# Designing a minibinder against a RelE/ParE family toxin

How does a small helical protein hold on to a surface where greasy side chains sit right beside charged ones? It has to cover the nonpolar groups without stranding polar atoms away from water. That is the problem posed by our target, a type II toxin-antitoxin system RelE/ParE family toxin from Nitratidesulfovibrio, at a site made of helix, strand and loops.

Here is the target: MSNLGTHFDPETRERLEALAKTMDKSVPWLVAEAVRRYVMDEGRVVGAIAVGLRQADAGLFTMADVVRESFSRCGVDTAQAWTTEAWSDLQKLGSRLTAENSRGLFQLVAETLEMLRAALGKSQEGRVPGTREVVMADPFCTLIYRVRGGEVQVLRIIPQRD

And here is the 87-residue starting binder: PTVEDLLEAIKEVSEENPEAKAVNDATEELLEAIKSGKKTKKELIQLARKVLRKLGEYAKENPDAEEKFFVDVLKILAGAIKIIFSN

This is the structural model for those sequences.
Amino acid sequence: MSNLGTHFDPETRERLEALAKTMDKSVPWLVAEAVRRYVMDEGRVVGAIAVGLRQADAGLFTMADVVRESFSRCGVDTAQAWTTEAWSDLQKLGSRLTAENSRGLFQLVAETLEMLRAALGKSQEGRVPGTREVVMADPFCTLIYRVRGGEVQVLRIIPQRD
Amino acid sequence: PTVEDLLEAIKEVSEENPEAKAVNDATEELLEAIKSGKKTKKELIQLARKVLRKLGEYAKENPDAEEKFFVDVLKILAGAIKIIFSN
Repeated sequence: MSNLGTHFDPETRERLEALAKTMDKSVPWLVAEAVRRYVMDEGRVVGAIAVGLRQADAGLFTMADVVRESFSRCGVDTAQAWTTEAWSDLQKLGSRLTAENSRGLFQLVAETLEMLRAALGKSQEGRVPGTREVVMADPFCTLIYRVRGGEVQVLRIIPQRD
Repeated sequence: PTVEDLLEAIKEVSEENPEAKAVNDATEELLEAIKSGKKTKKELIQLARKVLRKLGEYAKENPDAEEKFFVDVLKILAGAIKIIFSN
């Protein structure tokens, strides 16, 4: 711990030292704080994914007619199952958008799910065993899903911090 | 990863998967645009969505395509998106 800077590449070390100086903190303090924040955030994300997985295992999906109607209003057709938490996640993302941008969000999600269905099972396992992940650009978020019976089930949508 | 790391990654993917030209080209276009620093965030996001679209089209046309290709492209795309939003 006393020579913490010697464990980083020169660019990272320089950035750490500069940031520490700006914040009037030691490099060891800054590293400890960064690690603490990473662990807290990762635990929160893993917990959220686990909730989605437990809902899917319990059969707690949003009514198919509700899901289909919402996507149909945005000009897209969808057949995927959404856990109640995943559906809530999507509604929260859309609630901060104009009508036009909300349509774009639903279209992006539908496009992503179609790619996942077409690629079915051709993806890396995610952070939680039994789940898979795909990053989406607008908004910056991660869609958490699993494949069951040849179909994609959406478990959660996890927003990323800017 | 840096944009240079991702450019090296797509070069290797392209060499291993020359038949996936549309996906490889779209991915390289995105990464070069990021490297240039001359594109708006909105323009970069559209290029990222193009990669996703080309990947889906490729998957539909090539049901026997190897899992490794999709994993590699999705990792590169995720890295690119993270760079777009890190500024």

All structures are computed, and each edit's effect is deduced from the modelled interface, with nothing measured.

The binder's third helix lies against the target's helix, its fourth reaches the strand, and the turn between them meets the target's Lys122. We compare each mutant with the baseline, the best design so far. Edited residues always belong to the binder.

## Arg53 to Lys and Ala78 to Leu

Our first mutant is predicted to weaken binding sharply. In the baseline, Arg53 only grazes the target's Glu111, while Ala78 rests against its Val135. Leucine may need more room than that spot offers, but the mutant has no reliable placement in which to check.

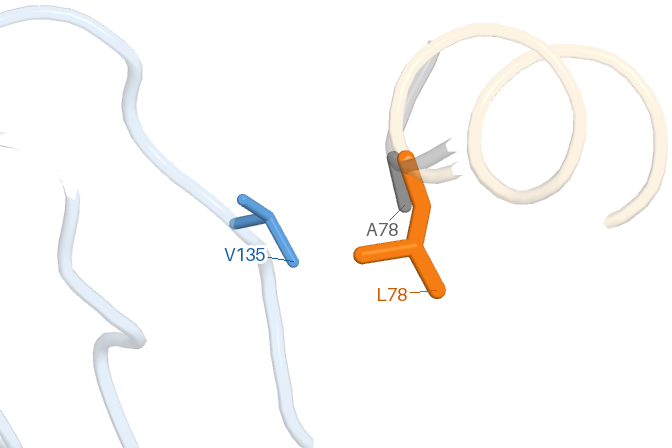
Ala78 to Leu, overlaid on the baseline pose near Val135, with the old side chain gray, the new one orange and target residues blue. Throughout, dashed lines are the polar contacts of just the one model drawn; the text goes by what most predictions agree on, which may be fewer bonds.

## Pro63 to Glu and Lys82 to Trp

Predicted affinity decreases steeply, and the binding mode becomes uncertain. Pro63 makes a backbone hydrogen bond to the target's Lys122, and Lys82 lies against its Phe140. Losing proline could loosen the turn, or a rigid indole could fit poorly where lysine bends.

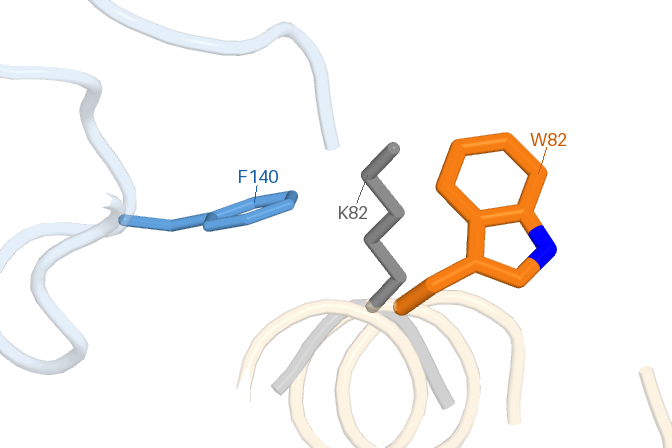
Lys82 to Trp, overlaid on the baseline pose near Phe140.

## Ala78 to Pro and Phe85 to Leu

This pair is predicted to be strongly deleterious, with no dependable docking. Proline lacks the amide hydrogen a helix needs, so it may distort the fourth helix beside the target's Val135. Leucine, meanwhile, replaces a ring that covers the target's Ala137 and Phe140.

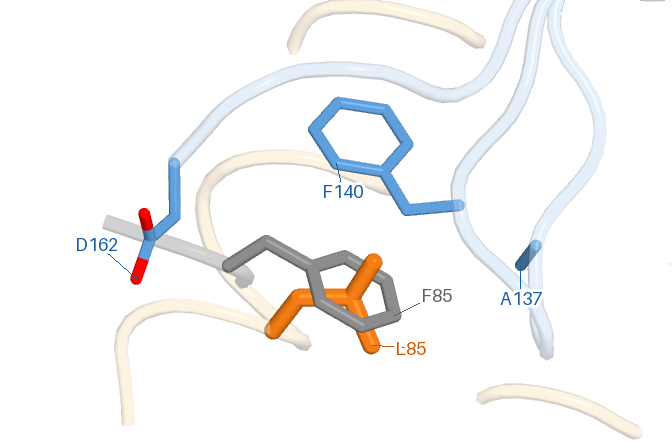
Phe85 to Leu, with the target's Ala137, Phe140 and Asp162.

## Ala48 to Gly and Phe70 to Trp

Here predicted affinity falls a long way, and the complex is poorly defined. Ala48 only skims the target's Ala137, although glycine could destabilize the third helix. Phe70 nestles against the target's Ala119 and Lys122, where a larger ring may not fit.

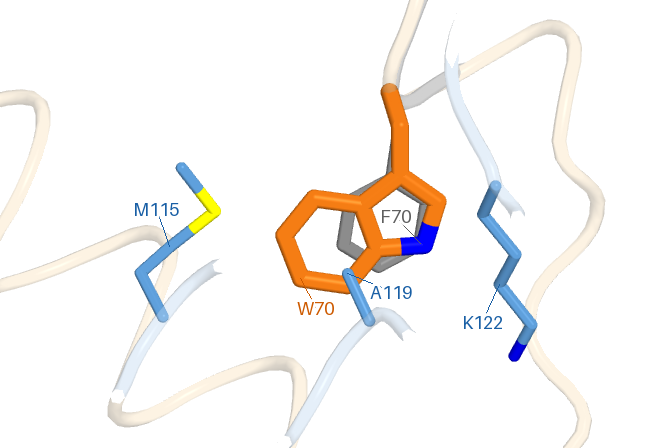
Phe70 to Trp, overlaid on the baseline pose near Met115, Ala119 and Lys122.

## Asp25 to Lys and Ile81 to Val

The mutant is expected to bind far more weakly, and its position is unresolved. Asp25 has no lasting contact with the target, whereas Ile81 touches the target's Val135, Ala137 and Phe140. Removing a methyl group could loosen that cluster, though the charge reversal may matter too.

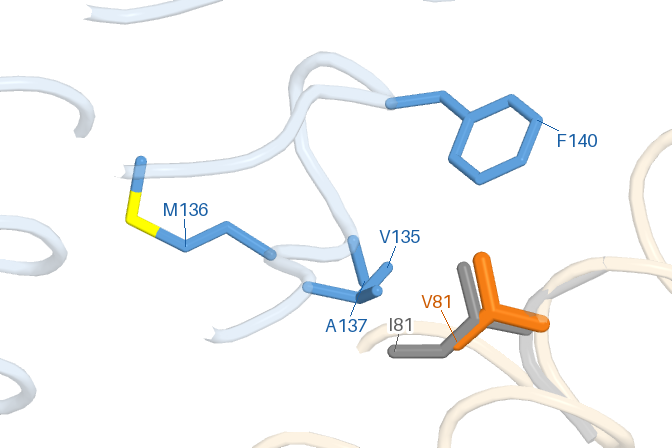
Ile81 to Val, overlaid on the baseline pose near Val135, Met136, Ala137 and Phe140.

## Leu55 to Ser and Glu67 to Ile

These edits are predicted to weaken binding greatly, leaving no trustworthy arrangement. Leu55 covers the target's Met115, a nonpolar contact that serine is ill suited to replace. Glu67 lies along the target's Lys122, and isoleucine gives up the complementary charge.

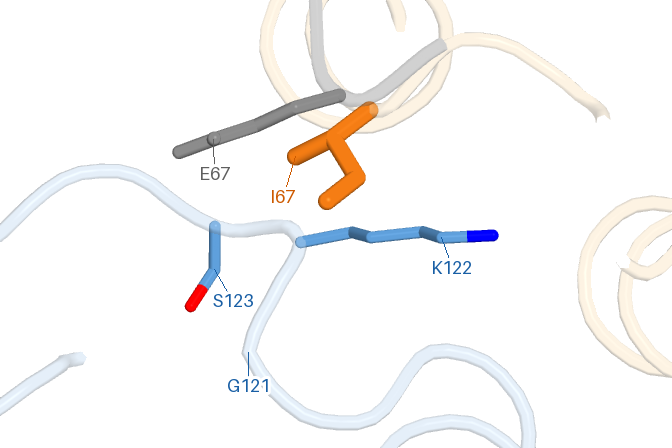
Glu67 to Ile, overlaid on the baseline pose near Gly121, Lys122 and Ser123.

## Arg53 to Met and Asp64 to Gly

A large decrease in predicted affinity follows, with no settled pose. Arg53 and Asp64 merely brush the target's Glu111 and Lys122, respectively. Each edit removes a charge near an opposite one, but such faint contacts do not explain the size of the loss.

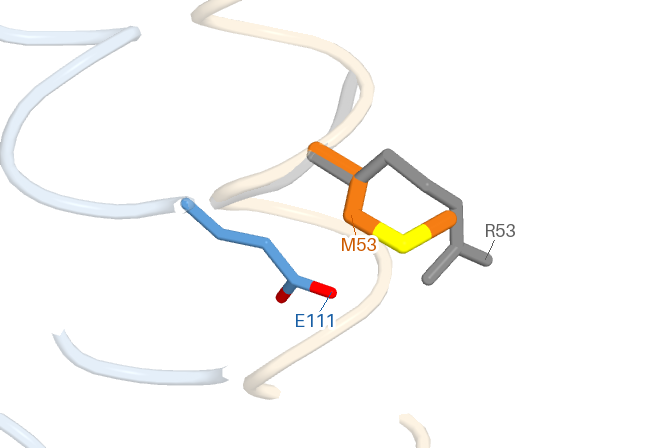
Arg53 to Met, with the target's Glu111.

## Phe70 to Leu and Lys82 to Leu

The two leucines are predicted to be highly deleterious, and the mutant cannot be placed with confidence. The original residues meet the target at Ala119 and Lys122, and at Phe140. Leucine supplies neither a flat ring nor lysine's reach, so shape may matter as much as hydrophobicity.

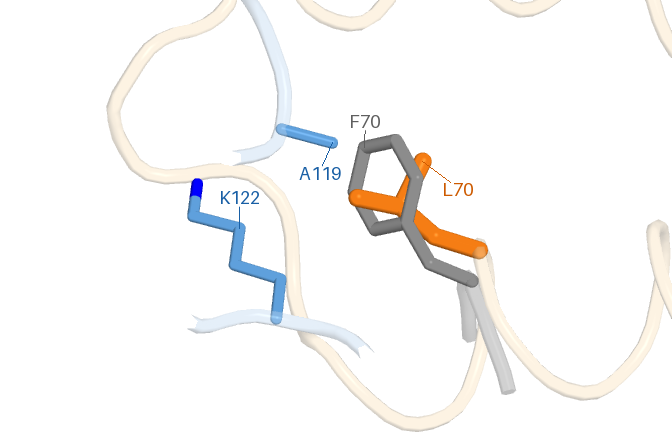
Phe70 to Leu, with the target's Ala119 and Lys122.

## Val71 to Leu and Ile81 to Tyr

Predicted affinity decreases, and the docking is doubtful. Val71 sits against the target's Ser123 and Gln124, and Ile81 in the nonpolar patch around its Val135. Both replacements are larger and could crowd their neighbours, with tyrosine also bringing a hydroxyl that needs a partner.

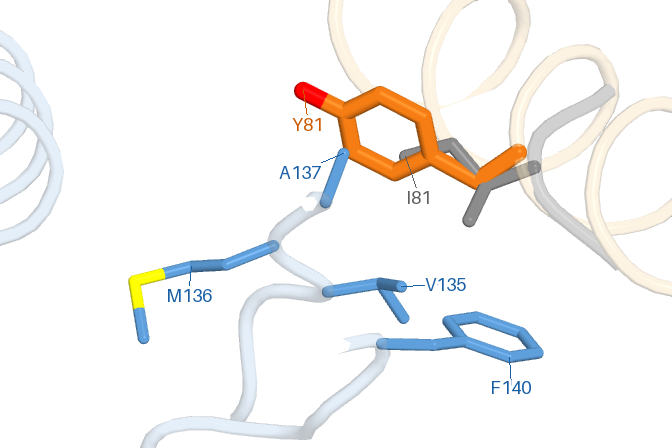
Ile81 to Tyr, with the target's Val135, Met136, Ala137 and Phe140.

## Arg49 to Lys and Glu67 to Leu

Binding is predicted to weaken substantially, with no credible complex to inspect. Arg49 leans on the target's Leu108, and lysine keeps its charge but loses its broad guanidinium group. Leucine, like isoleucine earlier, removes the acid beside the target's Lys122. Either could be responsible.

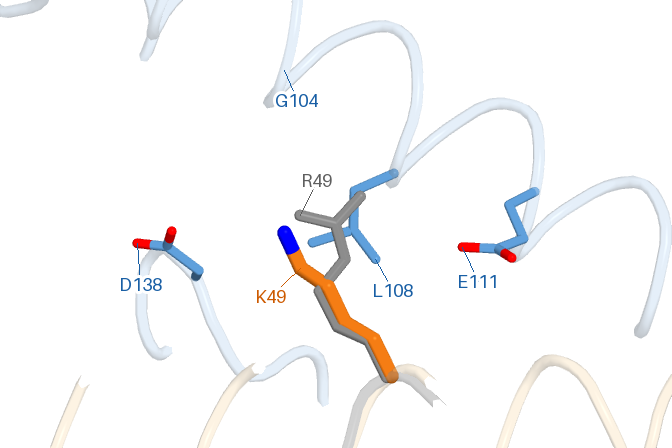
Arg49 to Lys, overlaid on the baseline pose near Gly104, Leu108, Glu111 and Asp138.

## Tyr58 to Phe and Leu74 to Gln

This mutant is predicted to be strongly beneficial, and it becomes the baseline. Position 58 makes no steady target contact with either ring. Leu74 only grazes the target's Met115 and Val134, whereas Gln74 hydrogen-bonds to the backbone of its Lys122. The binder's Leu52 also gains contact with the target's Glu111.

Loops often leave backbone groups unpaired, and glutamine's amide can satisfy them as leucine cannot. That is a plausible reason for the gain, although Phe58 arrives with it and could help indirectly.

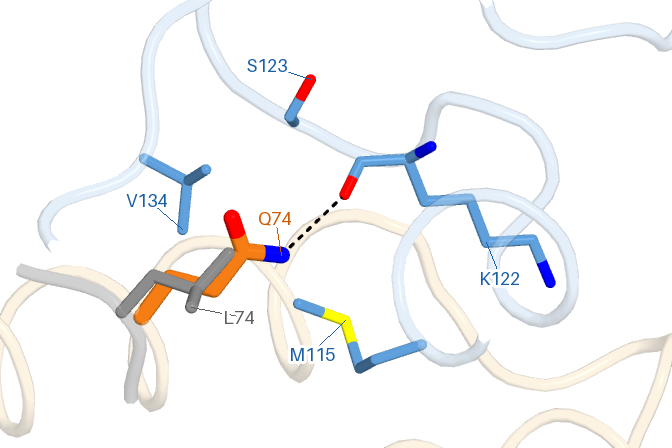
Leu74 to Gln, with the target's Met115, Lys122, Ser123 and Val134.

## Gly56 to Leu and Ala78 to Met

Against the new baseline, predicted affinity drops markedly. Gly56 lightly touches the target's Met115 and Ala118, while Leu56 presses on Met115. Met78 keeps the contact with the target's Val135, and Gln74 gains one with its Ser123.

But look along the third helix: Leu52, Leu55 and Ala59 lose the target's Glu111, Met115 and Ala118, respectively. The added bulk seems to prop the surfaces apart, so one new contact can cost several others.

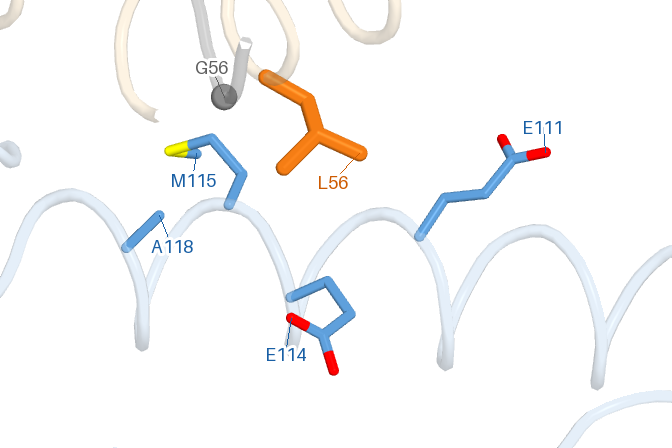
Gly56 to Leu, with the target's Glu111, Glu114, Met115 and Ala118.

## Ala65 to Arg and Glu67 to Asp

This change is predicted to be neutral, so we keep the baseline. Arg65 retains the backbone hydrogen bond to the target's Lys122, which needs no particular side chain. Asp67 still lies against that lysine and keeps the negative charge. Phe70 loses the target's Ala119 at little apparent cost.

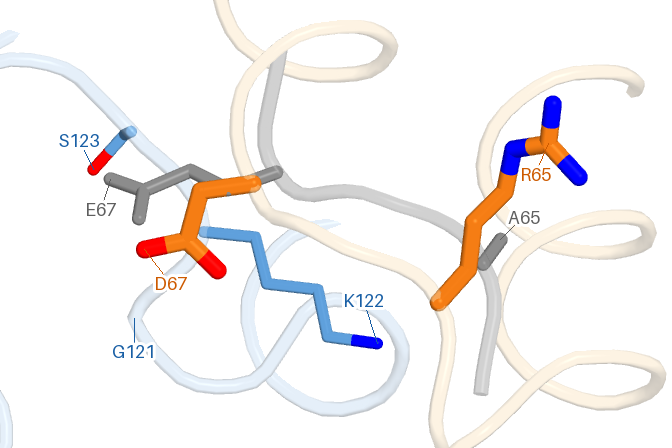
Glu67 to Asp and Ala65 to Arg, with the target's Gly121, Lys122 and Ser123.

## Val73 to Ile and Lys75 to Asn

Predicted affinity increases, and both edits join the baseline. Position 73 has no steady target contact before or after, and Asn75 hydrogen-bonds to the target's Gln124 just as Lys75 does. The contacts therefore leave the gain unexplained. A shorter side chain may give up less freedom on binding, or isoleucine may improve the binder's own packing.

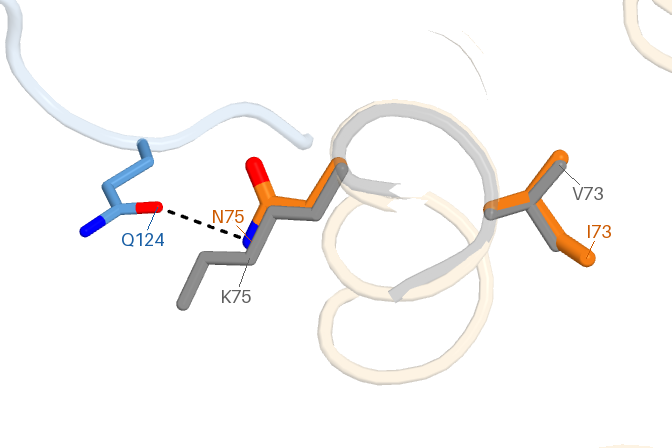
Lys75 to Asn and Val73 to Ile, with the target's Gln124.

## Asp5 to Glu and Ala59 to Gly

The pair is predicted to weaken binding considerably. Position 5 stays off the interface. Ala59 fits against the target's Ala118 and Ala119, but glycine only skims Ala118. Farther away, Gln74 gains the target's Ser123, while Asn75 loses its bond to Gln124 and Ile81 its baseline contact with Met136, suggesting that the binder shifts.

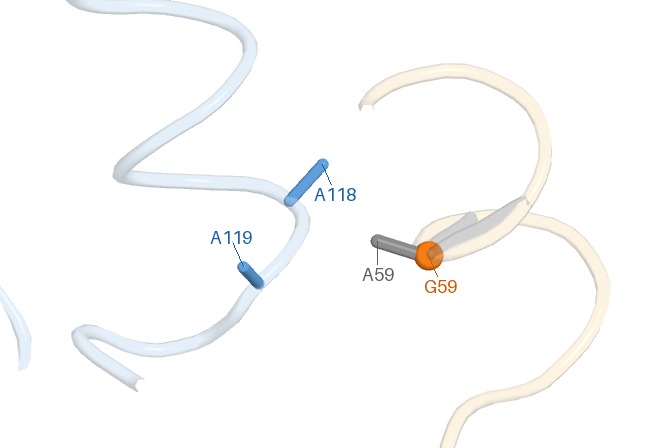
Ala59 to Gly, with the target's Ala118 and Ala119.

## Ile10 to Leu and Ala59 to Gly

This mutant, too, is predicted to be severely deleterious. Position 10 has no stable target contact either way, and Gly59 again keeps only a faint touch on the target's Ala118. Similar losses with different partner edits suggest that alanine's methyl group matters, for packing or helix stability, though glycine is never tested alone.

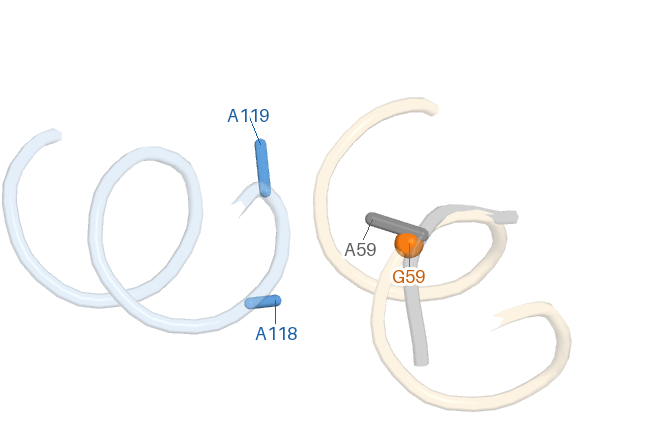
Ala59 to Gly in this mutant, with the target's Ala118 and Ala119.

## Arg49 to Ser and Leu55 to Phe

Predicted affinity decreases dramatically, and the placement becomes unreliable. In the current baseline, Arg49 both touches the target's Leu108 and forms a salt bridge with its Glu111. Serine has neither the length nor the charge for this, and phenylalanine may fit against the target's Met115 less well than leucine.

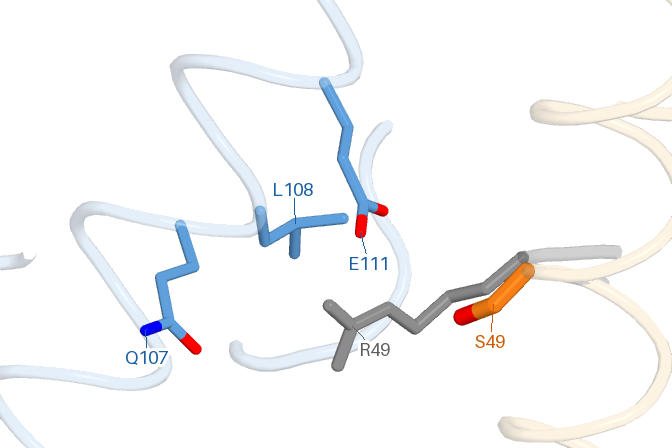
Arg49 to Ser, overlaid on the baseline pose near Gln107, Leu108 and Glu111.

## Leu52 to Ile and Ile81 to Val

Conservative as they look, these edits are predicted to weaken binding a great deal. Ile52 keeps the target's Glu111 and Met115 but loses Thr112. Val81 keeps the target's Val135, Ala137 and Phe140 but loses Met136. Moving a branch and trimming a methyl each appear to leave a gap.

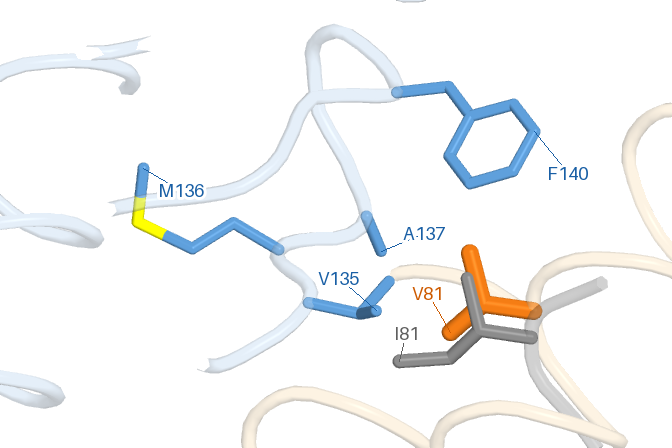
Ile81 to Val, with the target's Val135, Met136, Ala137 and Phe140.

## What this target wants from a binder

The best design carries Tyr58 to Phe, Val73 to Ile, Leu74 to Gln and Lys75 to Asn. Its interface is modelled with confidence, and its predicted binding is far stronger than the starting design's.

Its sequence is: PTVEDLLEAIKEVSEENPEAKAVNDATEELLEAIKSGKKTKKELIQLARKVLRKLGEFAKENPDAEEKFFVDIQNILAGAIKIIFSN

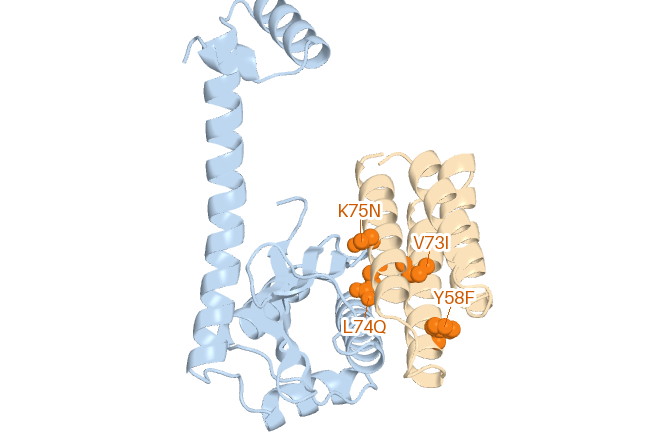
The final complex, with the target pale blue, the binder pale orange and side chains that differ from the start as orange spheres.

Since the edits come in pairs, preferences at single positions remain inferences. Along the target's helix, the predictions favor the binder's Leu52 and Leu55 around Met115, with small Gly56 and Ala59 allowing a close approach. Long, basic Arg49 and Lys60 pair with the target's Glu111 and Glu114.

At the target's Lys122 loop, they favor backbone hydrogen bonds from binder positions 63 and 65, an acid at 67 and phenylalanine at 70. Amides at 74 and 75 serve the target's Lys122 backbone and Gln124. Across the target's stretch from Val135 to Phe140, they favor a close fit from the binder's Ile45, Ala78, Ile81 and Phe85, and from the flexible chain of Lys82.

The predictions argue against bulk at binder positions 56 and 78, proline in the fourth helix, glycine at 59, nonpolar residues at 67, and resizing or reshaping the side chains at 52, 55, 70 and 81. Overall, they favor closely fitted nonpolar contacts, with polar partners for the target's loop.